Our target is the UPF0538 protein C2orf76 homolog, with this sequence: MATVTVRLIRSFEHRNLKHVVYHDVDLSQNTKVFKDFVRNDILTRPGLPPPFKKYSYDTLKISHKAYGTKSNDPVINLEDDENLILKDEHTLKENGIENETELSFFRLEDYLVYKENPHLVW

We start from this minibinder: SLRPPSKKELRIIDDIEDALYDIAELKAQRAAARAAGGSEEALEFLEEIIREYEAYVRELMRELARRRAQ

Folding the sequences together gives this model.
Amino acid sequence: MATVTVRLIRSFEHRNLKHVVYHDVDLSQNTKVFKDFVRNDILTRPGLPPPFKKYSYDTLKISHKAYGTKSNDPVINLEDDENLILKDEHTLKENGIENETELSFFRLEDYLVYKENPHLVW
Amino acid sequence: SLRPPSKKELRIIDDIEDALYDIAELKAQRAAARAAGGSEEALEFLEEIIREYEAYVRELMRELARRRAQ
Repeated sequence: MATVTVRLIRSFEHRNLKHVVYHDVDLSQNTKVFKDFVRNDILTRPGLPPPFKKYSYDTLKISHKAYGTKSNDPVINLEDDENLILKDEHTLKENGIENETELSFFRLEDYLVYKENPHLVW
Repeated sequence: SLRPPSKKELRIIDDIEDALYDIAELKAQRAAARAAGGSEEALEFLEEIIREYEAYVRELMRELARRRAQ
């Protein structure tokens, strides 16, 4: 059982993001199951503005571990996708999730566009 | 009503305050993007998000008022 923070990224360039904390997460569960759980939780979660409920999150990426290195990009670590993007067919544990891991949840298409020309609108 | 807010009402107030903070931040981003010659697509995206937030705040304020009248 672990505590996992999920950063919902509605927009990378505008820093439109919210955090949701999950306690007692079973790390032996399949990643696809966890993604479905988070998507369903978002739909009914009080305090989330509608733009976060009307978005098709499909990709989880490790942003921080409790003792991990911070990235240089203020929104998300743009490096190491091969190791940090979670694979649906693996468990959370197999994907490297630990207690107090911070994940980002977003649309891959929007991430790839941002990654090609990362800039902030402010 | 002059009674203290309930726990539910306090949560609605917190949600309104959080949304108002986000609206202020998004409006600052819109102003900065406009001053920098931002694309019409980027400006329209921000305007749509701001409209959705403002409608959300209006609904929360209506709900708060309804509960306070009970």

Every structure and binding effect here is a model prediction, so experiments might show otherwise.

Our first mutant is A33P, in the binder's first helix, and the prediction is that it leaves binding about unchanged. Alanine only grazes the target's V121 and proline makes no lasting contact, so little seems to be at stake. The starting design remains our reference, the best so far, on which each mutant is built.

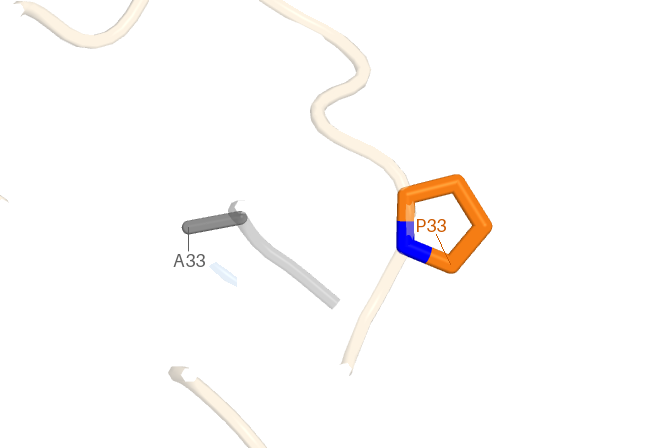
A33P, with the old binder overlaid on the new pose, the old side chain gray and the new one orange; target residues, otherwise blue, are too distant to draw. The close-ups each come from a single predicted structure, whose polar contacts are dashed; the discussion ignores those that don't recur across predictions.

In terms of predicted binding, A42S, in the second helix, is an improvement. Alanine has no steady partner, whereas serine's hydroxyl can hydrogen-bond, and it finds the target's H14. That probably explains the gain, and this mutant becomes the reference.

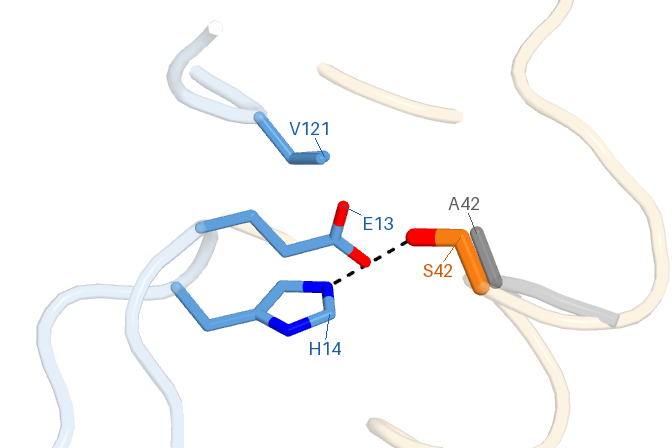
A42S with the target's E13, H14 and V121.

The F45E mutant, one turn along, is expected to bind more weakly. Phenylalanine rests against the target's R10, S11 and H14, and glutamate trades that for a salt bridge to R10. Even with new contacts from the binder's S42 and I49, the charge pair apparently cannot replace the ring. We keep phenylalanine.

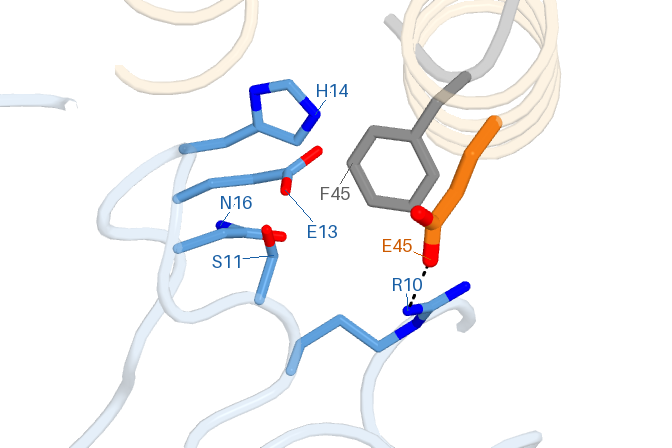
F45E with the target's R10, S11, E13, H14 and N16.

Back in the first helix, D15W seems to help modelled binding. Aspartate just brushes the target's G47, while tryptophan lies against both P46 and G47. A broad ring plausibly suits the exposed surface of a proline and glycine loop. We carry it forward.

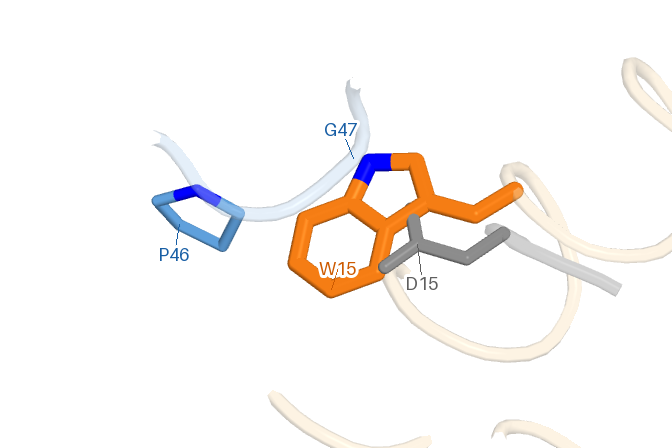
D15W with the target's P46 and G47.

With D22Y, in the same helix, the binder is predicted to associate far less readily. Aspartate forms a salt bridge with K18, on a target strand, which neutral tyrosine cannot do. This mutant has no reliable pose, so we cannot say what tyrosine does instead. The reference stands.

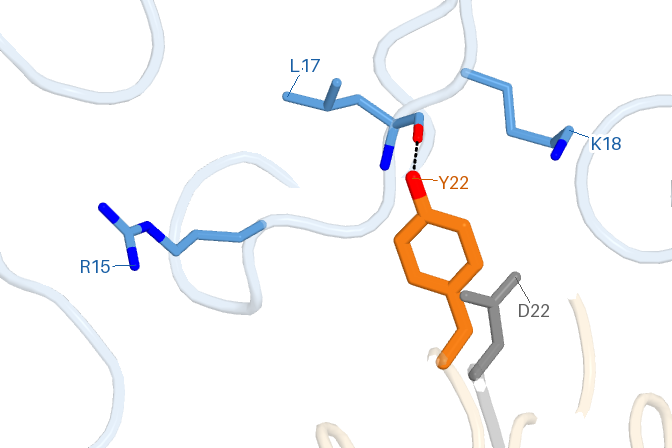
D22Y with the target's R15, L17 and K18.

For Q29N, further along that helix, the computed outlook is about the same binding. Glutamine leans on the target's H14 and hydrogen-bonds to its backbone and side chain. The shorter asparagine gives that up and settles against the target's W122, perhaps in compensation. We stay with glutamine.

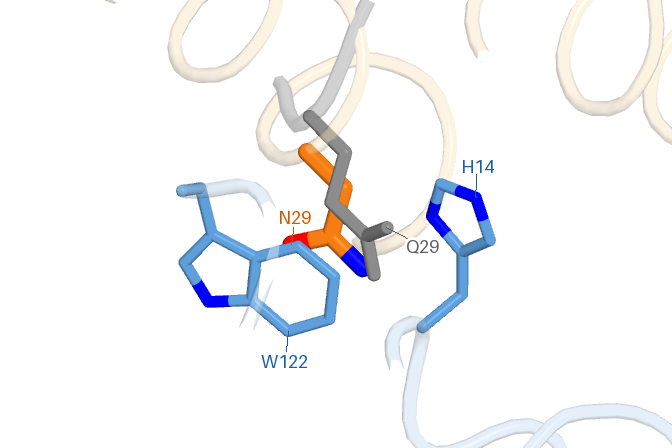
Q29N with the target's H14 and W122.

Now take D22A together with E52A and Y56M in the second helix. For predicted binding, this is a large step backward. The original residues provide the bridge to the target's K18, packing along its P49, P50 and P51, and a hydrogen bond to its G47 backbone. The new pose is too uncertain to read, and we cannot apportion blame. None of the three is kept.

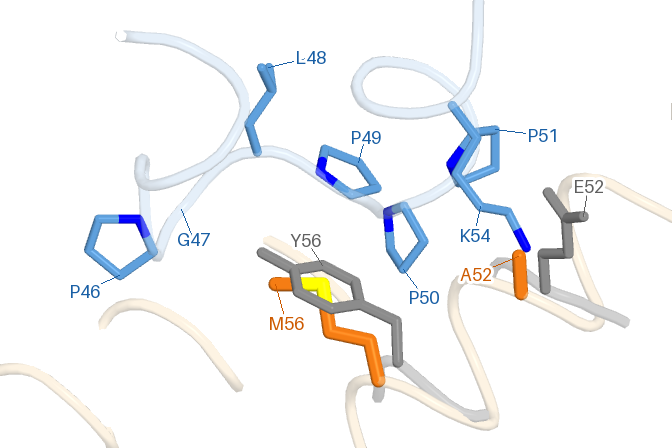
Y56M and E52A with the target's P46 through P51 and K54.

The mutant combining F45Y and Y56H is expected to bind more strongly. Tyrosine 45 stays against the target's S11 and H14, leaves R10 and adds a hydrogen bond to N16. Histidine 56 still covers the target's P49 and P50 but loses the bond to G47. The new hydroxyl is a tempting explanation, though neither mutation is tested alone. Both enter the reference.

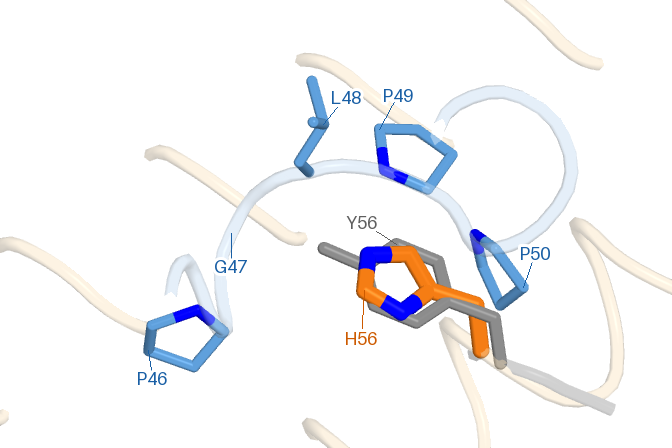
Y56H with the target's P46 through P50.

L26F, in the first helix, appears to benefit binding in the model. Leucine has no consistent contact, but phenylalanine reaches the target's N16, presumably because the larger ring spans a gap. We adopt it.

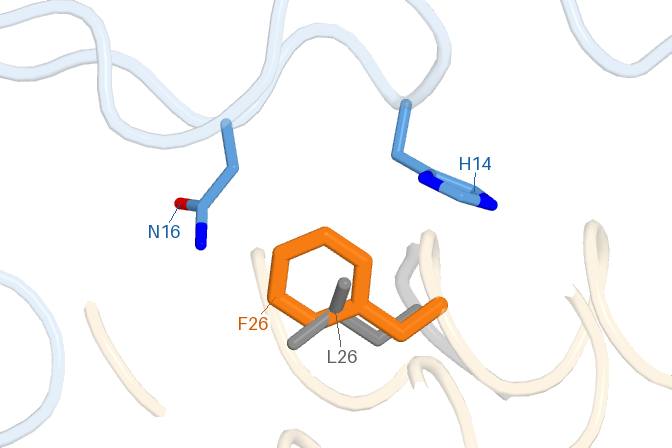
L26F with the target's H14 and N16.

With Q29K, the two proteins are predicted to associate less readily. Lysine keeps the hydrogen bond to the target's H14 backbone, but loses glutamine's packing against H14 and W122. It also puts a positive charge beside the target's R15, and that repulsion may be why it fares worse than neutral asparagine. Glutamine stays.

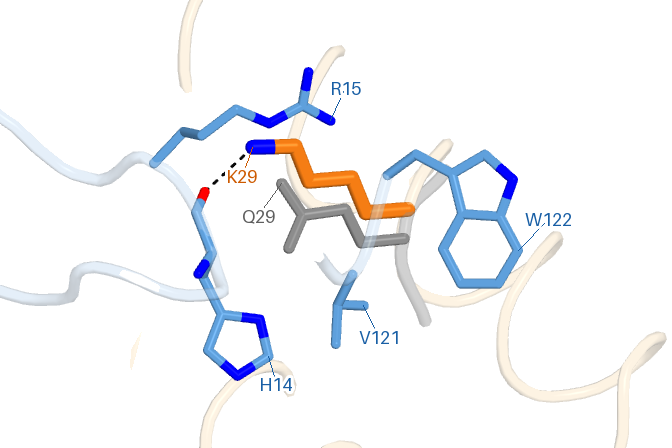
Q29K with the target's H14, R15, V121 and W122.

Next come F26L, S42E and H56W, and the prediction is that together they weaken binding. Leucine scarcely reaches the target's N16, and glutamate loses serine's hydrogen bond to H14. Tryptophan covers more than histidine, spanning the target's G47 through P50. Meanwhile the binder's Y53 loses its bond to N16, and its Y45 trades packing against the target's S11 for a bond to R10. Undoing two earlier gains could explain the result, so we cannot single out tryptophan. We discard the set.

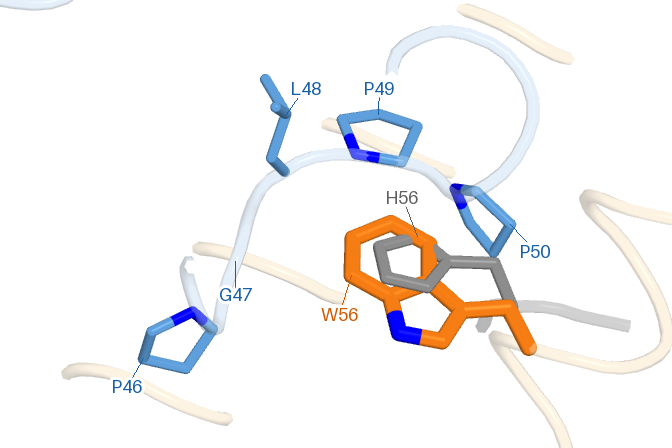
H56W with the target's P46 through P50.

On the current reference, D22Y is a large setback for computed binding. Tyrosine lies against the target's K18 and hydrogen-bonds to the L17 backbone, while the binder's D18 takes over the salt bridge. These substitutes apparently fall well short of an aspartate at position 22, so the reference holds.

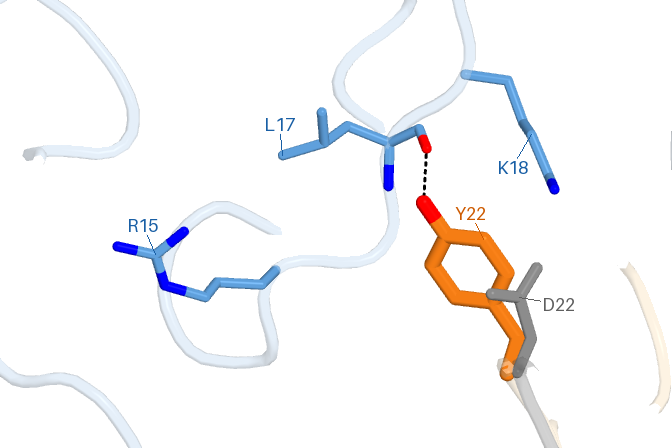
D22Y on this reference, with the target's R15, L17 and K18.

The D22A mutant is expected to show weaker binding. Alanine gives up the bridge to the target's K18 and offers nothing in return, and the binder's A32 slips off the target's W122. This suggests that the charge itself matters, and that tyrosine's bulk may add a further cost. We retain aspartate.

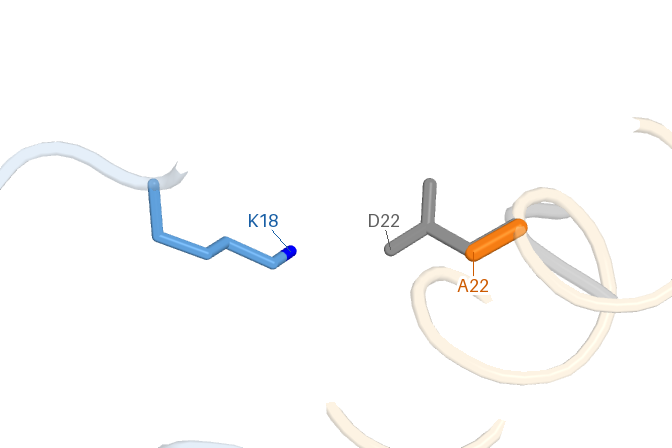
D22A with the target's K18.

H56F with E59R, both in the second helix, seems to help predicted binding. Phenylalanine extends histidine's contact with the target's P49 and P50 to G47 and L48. Arginine only skims P50, where glutamate has no steady contact. A nonpolar ring on this nonpolar stretch is the likelier cause, but the effects are not separated. Both go forward.

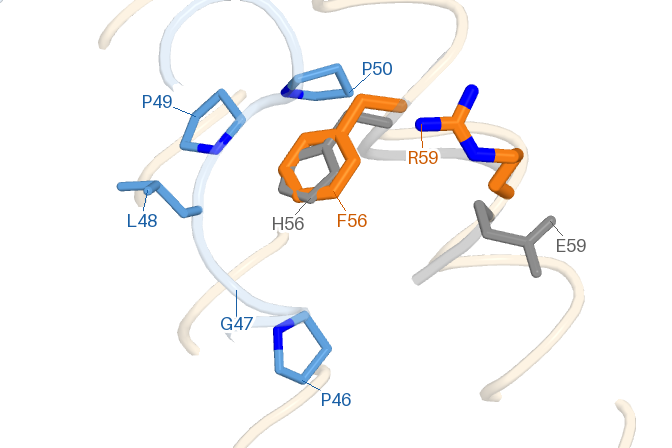
H56F and E59R with the target's P46 through P50.

A mutant carrying Q29K and, in the second helix, Y53F is predicted to associate far less readily. Lysine again sits near the target's R15, and the binder's E25 loses its salt bridge to that arginine. Phenylalanine still contacts the target's P49 and P51 but lacks the hydroxyl that bonds to N16. The drop exceeds that for Q29K alone, hinting that the hydroxyl matters, although the reference has changed in between. We keep neither.

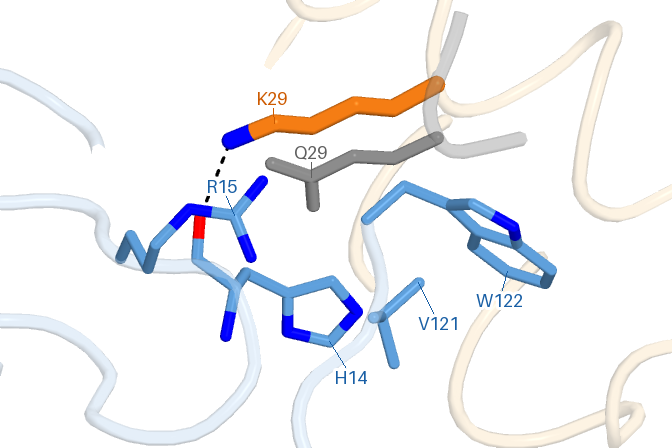
Q29K in the double mutant, with the target's H14, R15, V121 and W122.

For L2N, in the binder's opening loop, the forecast is essentially unchanged binding. Neither side chain engages the target steadily, which fits that result. Leucine remains.

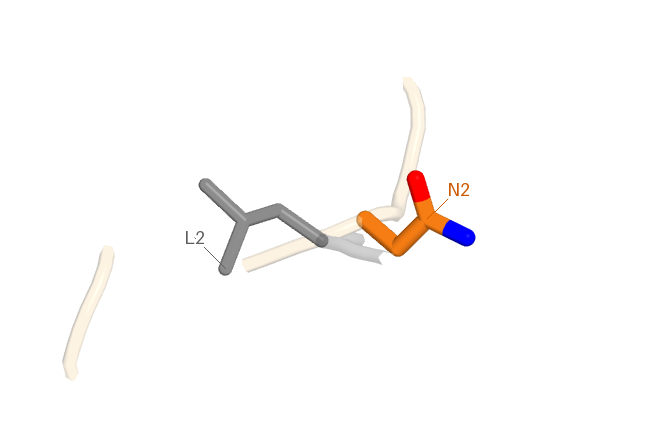
L2N, with no target residue near enough to draw.

D14M and A32R in the first helix, with I49M in the second, together improve modelled binding. Alanine 32 hardly meets the target's W122, whereas the long arginine lies against it and hydrogen-bonds to its backbone. Methionine 49 contacts the target's P51 just as isoleucine does, and position 14 has no steady contact either way. The binder's S42 loses a hydrogen bond to the target's E13. Arginine offers the most visible explanation, but it is not isolated. All three join the reference.

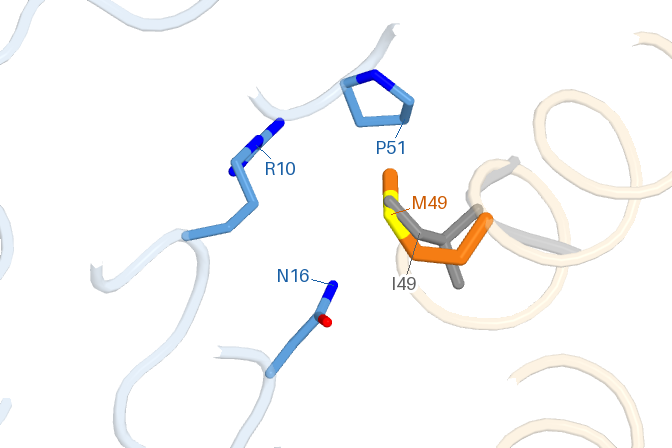
I49M with the target's R10, N16 and P51.

The mutant with E25D in the first helix and F56I in the second is expected to bind far more weakly. Aspartate keeps the charge but loses the bridge to the target's R15, probably because it is one carbon shorter. Branched isoleucine touches only the target's P50, where phenylalanine covers G47 through P50. Either loss could matter, and we take neither mutation.

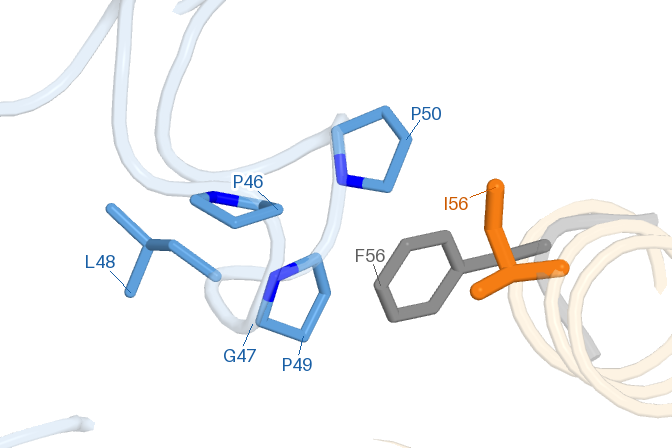
F56I with the target's P46 through P50.

The best design overall is therefore the reference that gained D14M, A32R and I49M. Relative to the start it also carries D15W, L26F, A42S, F45Y, Y56F and E59R, and it is predicted to bind far better.

Here is its sequence: SLRPPSKKELRIIMWIEDALYDIAEFKAQRARARAAGGSEESLEYLEEMIREYEAFVRRLMRELARRRAQ

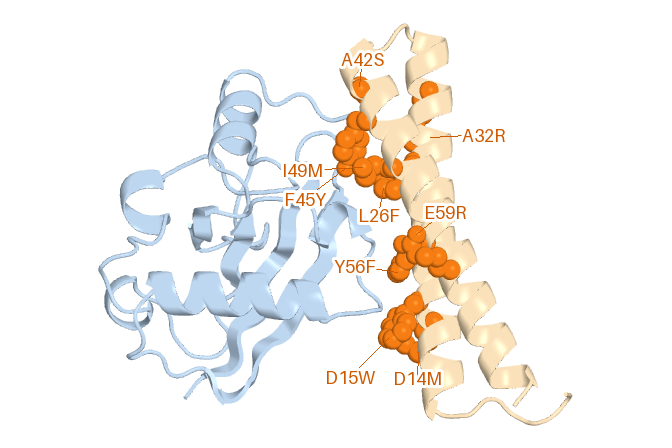
The final complex, with the target pale blue, the binder pale orange and side chains that differ from the start as orange spheres.

So what does this target want? The predictions favor aromatic rings along its proline-rich stretch from P46 to P51, supplied by the binder's W15, Y53 and F56, with M49 and E52 also against P51. Around the target's H14 and N16, they favor packing combined with hydrogen bonds: a small hydroxyl at binder position 42, a neutral amide at 29, phenylalanine at 26 and, less certainly, tyrosines at 45 and 53. Arginine at 32 may add a hold on the target's W122.

They also favor acids facing the target's positive charges, most clearly the binder's D22 opposite K18, along with E25 opposite R15 and E52 opposite K54. On the binder, they argue against removing the acid at 22, placing lysine at 29 or trading the ring at 45 for an acid, and against shortening the acid at 25 while giving up the ring at 56.